# Nanobody mutants against a stress-response A/B barrel protein

The target was a bacterial stress-response A/B barrel domain-containing protein.

Target sequence: MIKHIVFWKILKEGTDEDRQKAISQFRQKTEYLKTIIPEIQEATVGYNLNEGDVYHVCIDSVFRSMEELDAYINHPEHLKVREFMNSISFDKTTFDYEF

Starting nanobody, numbered sequentially along the chain: EVQLVESGGGLVQPGRSLTLSCAASGFTVSKYVMGWYRQAPGKQRELVAAIYSDSTAAADSVKGRFTISRDNAKNSIYLQMNSLRPEDTALYYCARTNARSDGIADFVWGQGTQVTVSS

In silico complex, binder last:
Amino acid sequence: MIKHIVFWKILKEGTDEDRQKAISQFRQKTEYLKTIIPEIQEATVGYNLNEGDVYHVCIDSVFRSMEELDAYINHPEHLKVREFMNSISFDKTTFDYEF
Amino acid sequence: EVQLVESGGGLVQPGRSLTLSCAASGFTVSKYVMGWYRQAPGKQRELVAAIYSDSTAAADSVKGRFTISRDNAKNSIYLQMNSLRPEDTALYYCARTNARSDGIADFVWGQGTQVTVSS
Repeated sequence: MIKHIVFWKILKEGTDEDRQKAISQFRQKTEYLKTIIPEIQEATVGYNLNEGDVYHVCIDSVFRSMEELDAYINHPEHLKVREFMNSISFDKTTFDYEF
Repeated sequence: EVQLVESGGGLVQPGRSLTLSCAASGFTVSKYVMGWYRQAPGKQRELVAAIYSDSTAAADSVKGRFTISRDNAKNSIYLQMNSLRPEDTALYYCARTNARSDGIADFVWGQGTQVTVSS
């Protein structure tokens, strides 16, 4: 099993309310992807409860293999969601591990 | 050498149709996520449509009007644009995208083809 975790800093000039609205949109888009990409075993979008200079949002997802993770990453509908997140983010980091 | 060459842009009246073409060389289009992007003056470049394997997606603003397709024998992708609106006016780019590296975009871009929708 592969854990795929991505962290973003979003809306550099935004309020916490602005960020929570954007994260709600990202969560809705993620739930849609789960209905059309069978390779996604689990995917949860989380808002960081800590304040200050932190990553604001993450996705915590599970795939059966690196090949299935690649199928998700390369899906055209995923690219739409990636473009949404890229449009609002100013920092991003990814952590993948096997369990 | 990897290259993308767009063609088919022009001046069209609102409500009309236009087909964009993108010929690729130096790689096989079916092995990559291929996309059409556009950039209007003063705006950021945005995704219009993407294709990978047997799956496609279109931006919400063009869904139902624009269709991406691929011809593997010609190593080309196309954008069929129907019901064109003035807000579709932009420079349209063909792109080979690669989200495989997570957070590092390794895009190959064409030079772009201008689409102008004006009465």

All structures and binding effects described here were computed, and none was measured.

## 1. V33L

The V33L mutant looked like a better predicted binder than the starting design. In CDR1, valine had packed against target N74, whereas leucine also reached P76 and L79. The longer aliphatic side chain probably covered this largely nonpolar patch more fully. Binder D102 also lost its packing on target T94 and its proximity to the like-charged D96. This mutant became the baseline.

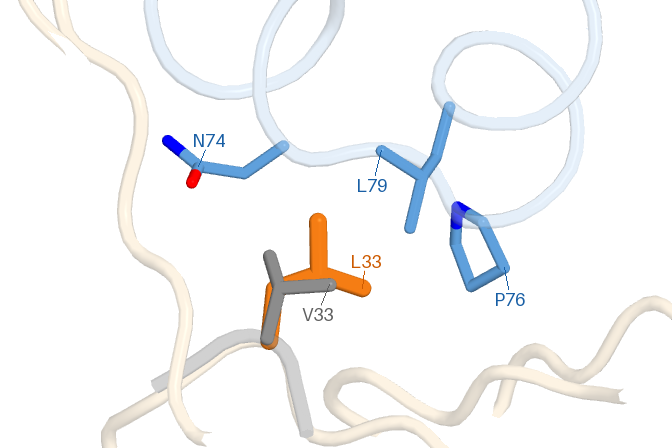
V33L beside target N74, P76 and L79, with the old side chain in gray, the new one in orange and target residues in blue. Each close-up shows one of several predicted models, with close polar atoms joined by dashes; some don't hold up in repeat predictions, and the text doesn't count them.

## 2. S55Y and I104Y

As far as predicted binding went, S55Y with I104Y was beneficial. In CDR2, Y55 kept serine's contact with target P76 and added H75. CDR3 position 104 made no steady target contact before or after, while binder T97 gained a backbone hydrogen bond to target R82. Neither mutation could be credited alone, and both entered the baseline.

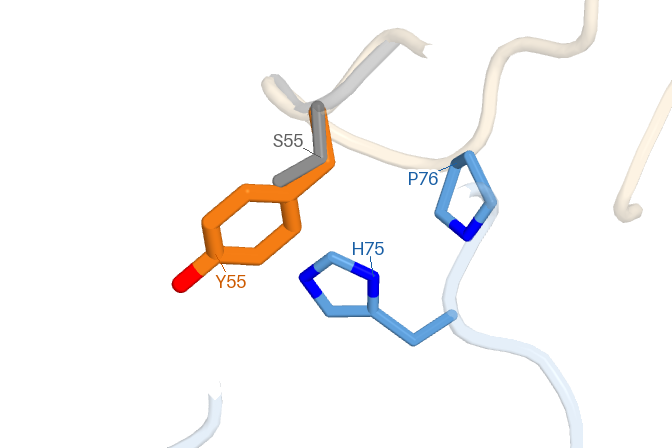
S55Y beside target H75 and P76.

## 3. T56F and R100I

When T56F and R100I were introduced, the computed verdict for binding was impairment. CDR2 T56 had grazed target P76 and E77, and phenylalanine grazed only P76. CDR3 position 100 remained at the fringe of target I73. Neither hydrophobic replacement found real packing, and binder S101 lost its contact with target L69, which may have contributed. The baseline stood.

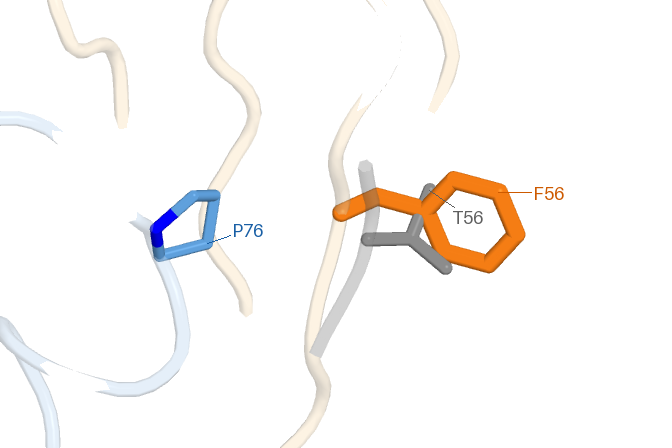
T56F beside target P76.

## 4. Y55S, S101H and F107Y

Together, Y55S, S101H and F107Y were a predicted gain for binding. In CDR3, H101 kept serine's packing on target L69 and hydrogen bond to D96, and also reached M66. Binder F107 had only brushed target R82 and E83, but tyrosine, with its added hydroxyl, hydrogen-bonded to them. These gains apparently outweighed any cost of restoring S55, which gave up target H75. All three mutations were carried forward.

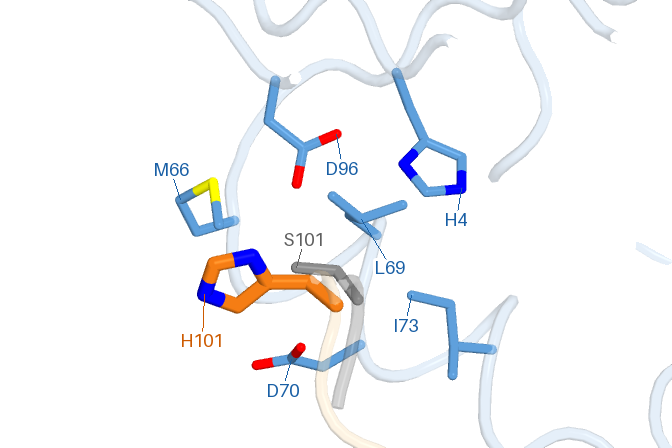
S101H among target H4, M66, L69, D70, I73 and D96.

## 5. L33H and A58W

The mutant with L33H and A58W looked like a far worse binder than the baseline in the predictions. L33 had packed on target N74, P76 and L79, and CDR2 A58 had made a backbone hydrogen bond to target K80. The mutant could not be placed reliably, so histidine's polarity and tryptophan's bulk were only possible causes. Neither was kept.

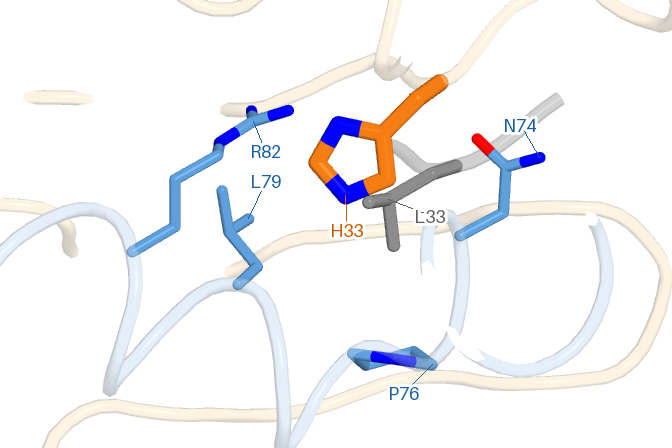
L33H with target N74, P76, L79 and R82.

## 6. A50W and R100M

For modelled binding, A50W with R100M was highly detrimental. CDR2 A50 had sat against target P76, while binder R100 had hardly touched target I73. No dependable complex emerged. Crowding by the large indole was plausible, although the pair did not isolate it. The baseline was unchanged.

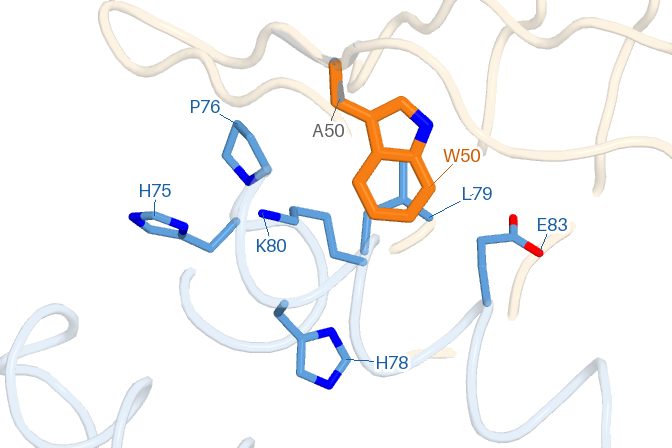
A50W laid onto the earlier design's pose, with target H75, P76, H78, L79, K80 and E83.

## 7. L33Q, A50F and T56Y

With L33Q, A50F and T56Y introduced, the predicted verdict was severe impairment. Binder L33 and A50 had both packed against target P76, with T56 at its edge. The new binding mode was too uncertain to read contacts from, but a polar amide at 33 or a ring at 50 could have spoiled that fit. The mutant was dropped.

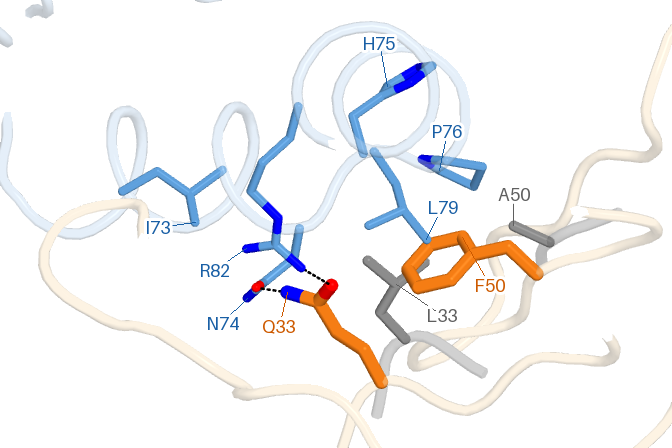
L33Q and A50F with target I73, N74, H75, P76, L79 and R82.

## 8. A50M, D102L and G103W

The combination of A50M, D102L and G103W was a large loss for computed binding. Besides A50's packing on target P76, the baseline had a backbone hydrogen bond from CDR3 D102 to target T94, and G103 lay lightly against target K92 and T94. The mutant had no trustworthy pose and was discarded. Extra bulk or the loss of glycine's flexibility might have been responsible.

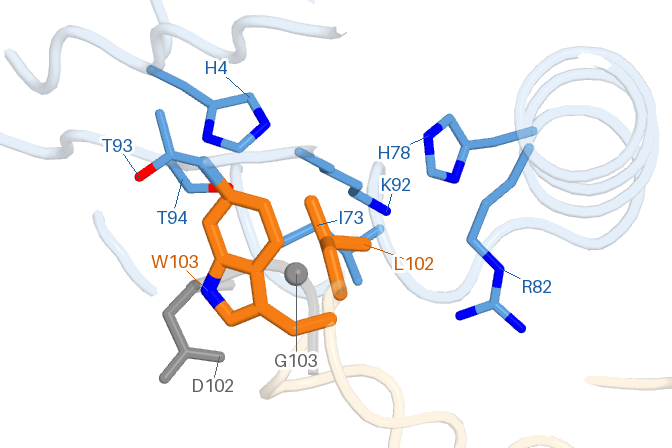
G103W and D102L with target residues including K92, T93 and T94.

## 9. A57L

The A57L mutant looked like a far worse predicted binder than the baseline and was not kept. In CDR2, alanine had packed on target P76 and E77, and leucine added K80. However, K80 lost its backbone hydrogen bond with binder A58 and its packing with framework L47. It also moved away from the like-charged binder K63, evidently too little compensation. Leucine seemed to gain its contact by disturbing a well-placed lysine.

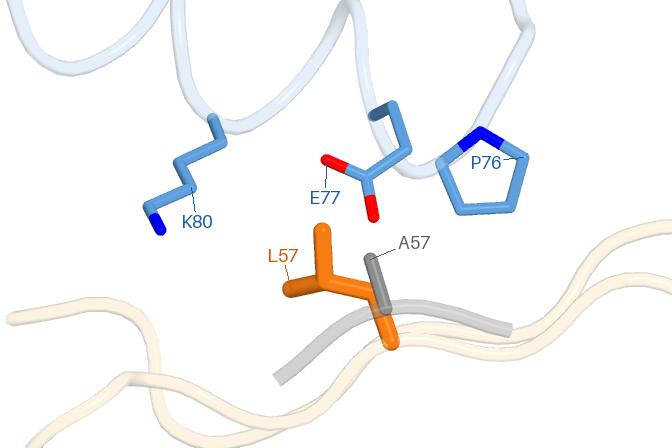
A57L beside target P76, E77 and K80.

## 10. L33Y and A50W

In terms of predicted binding, L33Y with A50W was strongly detrimental. The nanobody shifted: Y33 gained target A71 and H75 but lost L79, and W50 touched H75 as well as P76. Binder T97 picked up hydrogen bonding to target N74, but framework Y37 lost its hold on target E83, and framework L47 left L79. The rings apparently fitted only at the framework's expense. The baseline stayed.

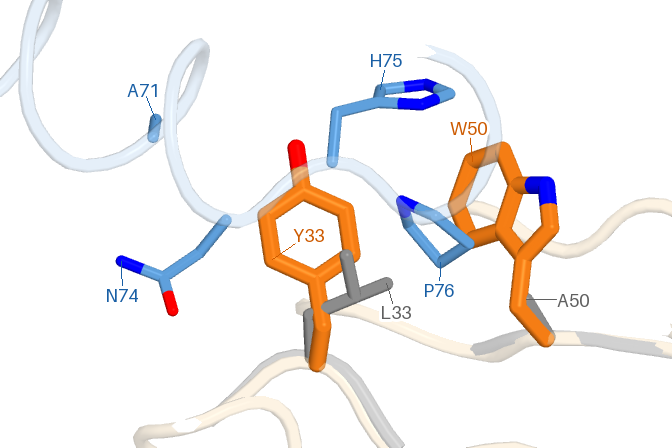
L33Y and A50W with target A71, N74, H75 and P76, the old binder laid onto the new pose.

## 11. L33Y, D102S and A105E

Introducing L33Y, D102S and A105E brought a computed verdict of severe impairment. Previously, L33 had covered the patch around target P76, D102 had made a backbone hydrogen bond to target T94, and CDR3 A105 had skimmed target R82. No reliable pose was available to explain the result, though tyrosine at 33 had now appeared in two poor mutants. None of these mutations was retained.

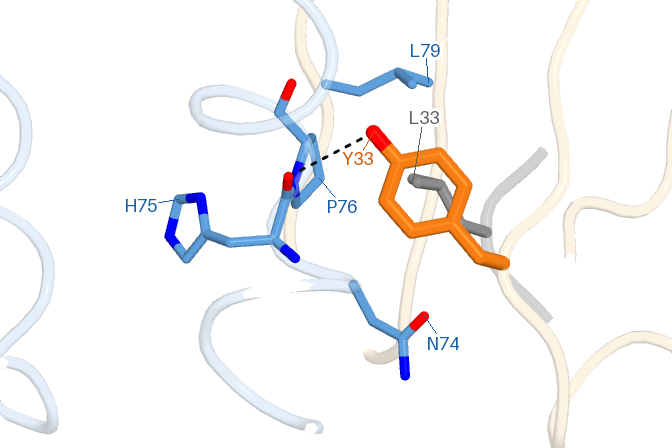
L33Y with target N74, H75, P76 and L79.

## 12. Y52F, T56V and R100Y

The set of Y52F, T56V and R100Y was predicted to be roughly binding-neutral. In CDR2, F52 kept target P76 and added N74, while positions 56 and 100 stayed marginal. Binder Y107 gained a hydrogen bond to target N86 without a clear net benefit. The Y52 hydroxyl seemed dispensable in this combination, and the baseline remained.

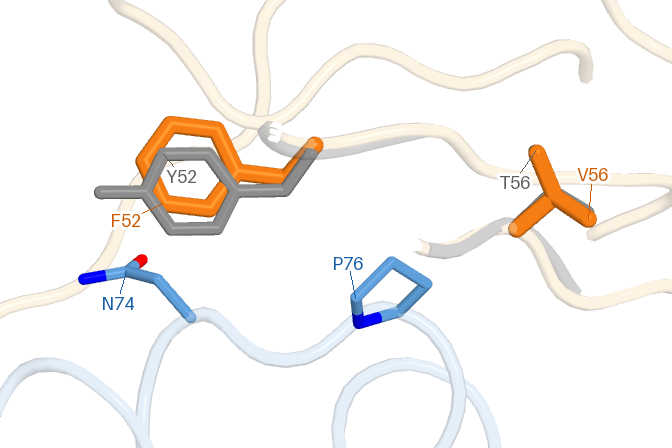
Y52F and T56V beside target N74 and P76.

## 13. A50I, A57M and H101N

The mutant with A50I, A57M and H101N was modelled as a far worse binder than the baseline. The pose moved, taking binder positions 50 and 57 from target P76 to L79, and pulling L33 off its patch toward target R82. N101 touched target T94 in place of histidine's M66, L69 and D96. Enlarging the alanines may have forced the move. The mutant was set aside.

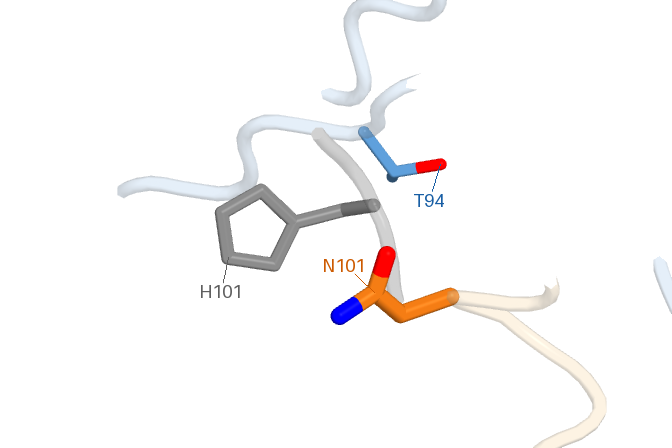
H101N with target T94, the old binder laid onto the new pose.

## 14. A99S

As far as expected binding went, A99S was detrimental. CDR3 A99 had made a backbone hydrogen bond to target N74, whereas serine only grazed I73 and N74. Binder T97 lost target L79 and R82, and H101 lost target M66, suggesting that the loop had resettled. Gains elsewhere, including a salt bridge from R100 to target D70, did not compensate, so alanine stayed.

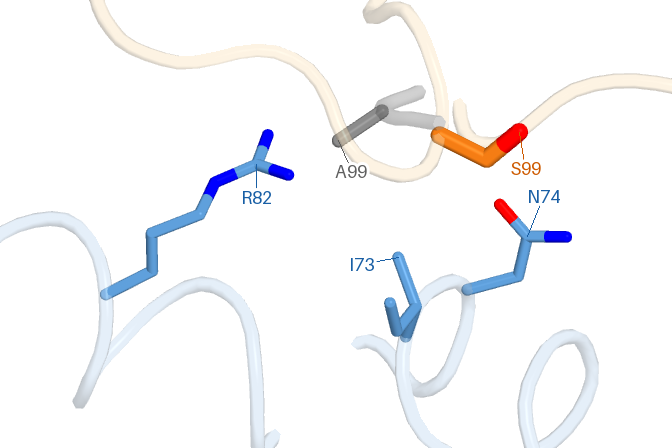
A99S beside target I73, N74 and R82.

## 15. S55L, A57R and H101T

Once S55L, A57R and H101T were introduced, predicted binding was greatly impaired. L55 added target H75, but R57 put a positive charge beside target K80, which lost its hydrogen bond with binder A58 and its salt bridge with framework D60. T101 held none of histidine's contacts. Damage at either site could have explained the outcome, and the baseline held.

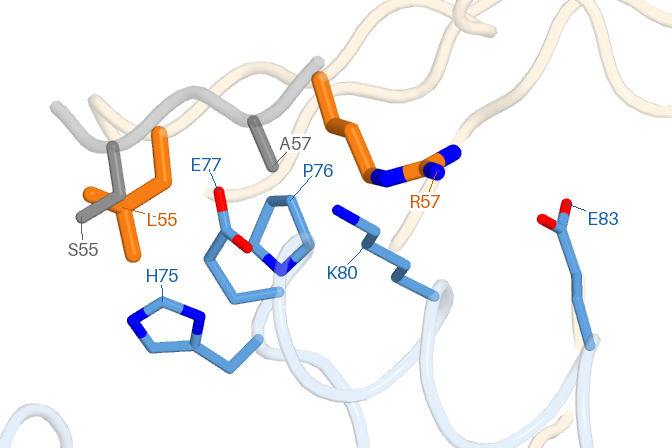
A57R and S55L with target H75, P76, E77, K80 and E83.

## 16. A99M

A99M was about binding-neutral in the predictions. Methionine replaced alanine's backbone hydrogen bond with packing on target I73, N74 and R82, and CDR2 gained some packing too. Meanwhile, binder Y37 lost target E83, and T97 lost target L79. The changes appeared to cancel, and the mutation was not adopted.

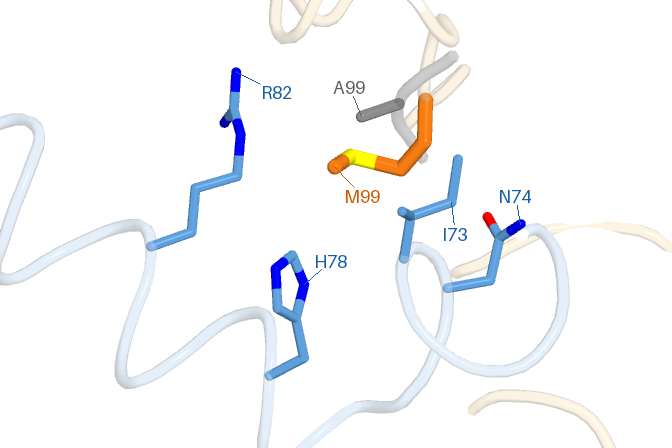
A99M beside target I73, N74, H78 and R82.

## What the predictions favored

The best design was mutant 4, which differed from the start by V33L, S101H, I104Y and F107Y. It was predicted to bind far better than the start, with a confidently modelled interface.

Final sequence: EVQLVESGGGLVQPGRSLTLSCAASGFTVSKYLMGWYRQAPGKQRELVAAIYSDSTAAADSVKGRFTISRDNAKNSIYLQMNSLRPEDTALYYCARTNARHDGYADYVWGQGTQVTVSS

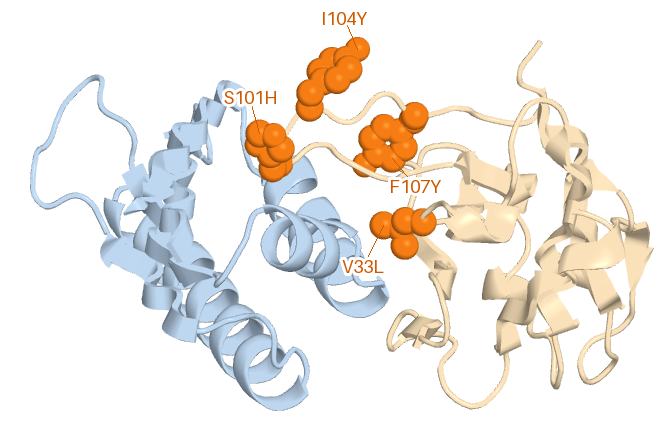
The final complex, with the target in pale blue, the binder in pale orange and side chains that differ from the start as orange spheres.

The predictions favored a close, mostly nonpolar fit around target P76 and L79, with leucine at binder position 33 and small alanines at 50 and 57. Beside that patch, binder L47, A58 and the acidic D60 held target K80, while Y37 engaged target E83. In CDR3, the favored set included A99 at target N74, a histidine at 101 reaching target M66, L69 and D96, and a tyrosine at 107 hydrogen-bonding to target R82 and E83, although the last two arrived together.

The main thing to avoid was extra bulk near target P76 and K80. Every mutant that enlarged binder position 50 or 57 fared far worse, though only A57L was tested alone. Polar or aromatic residues at 33, and arginine at 57, appeared only in poor combinations. Position 99 tolerated methionine but not serine, and positions 52, 55, 56 and 100 accepted some variation. Overall, the predictions favored added contacts that left the existing hold on target K80 and E83 intact.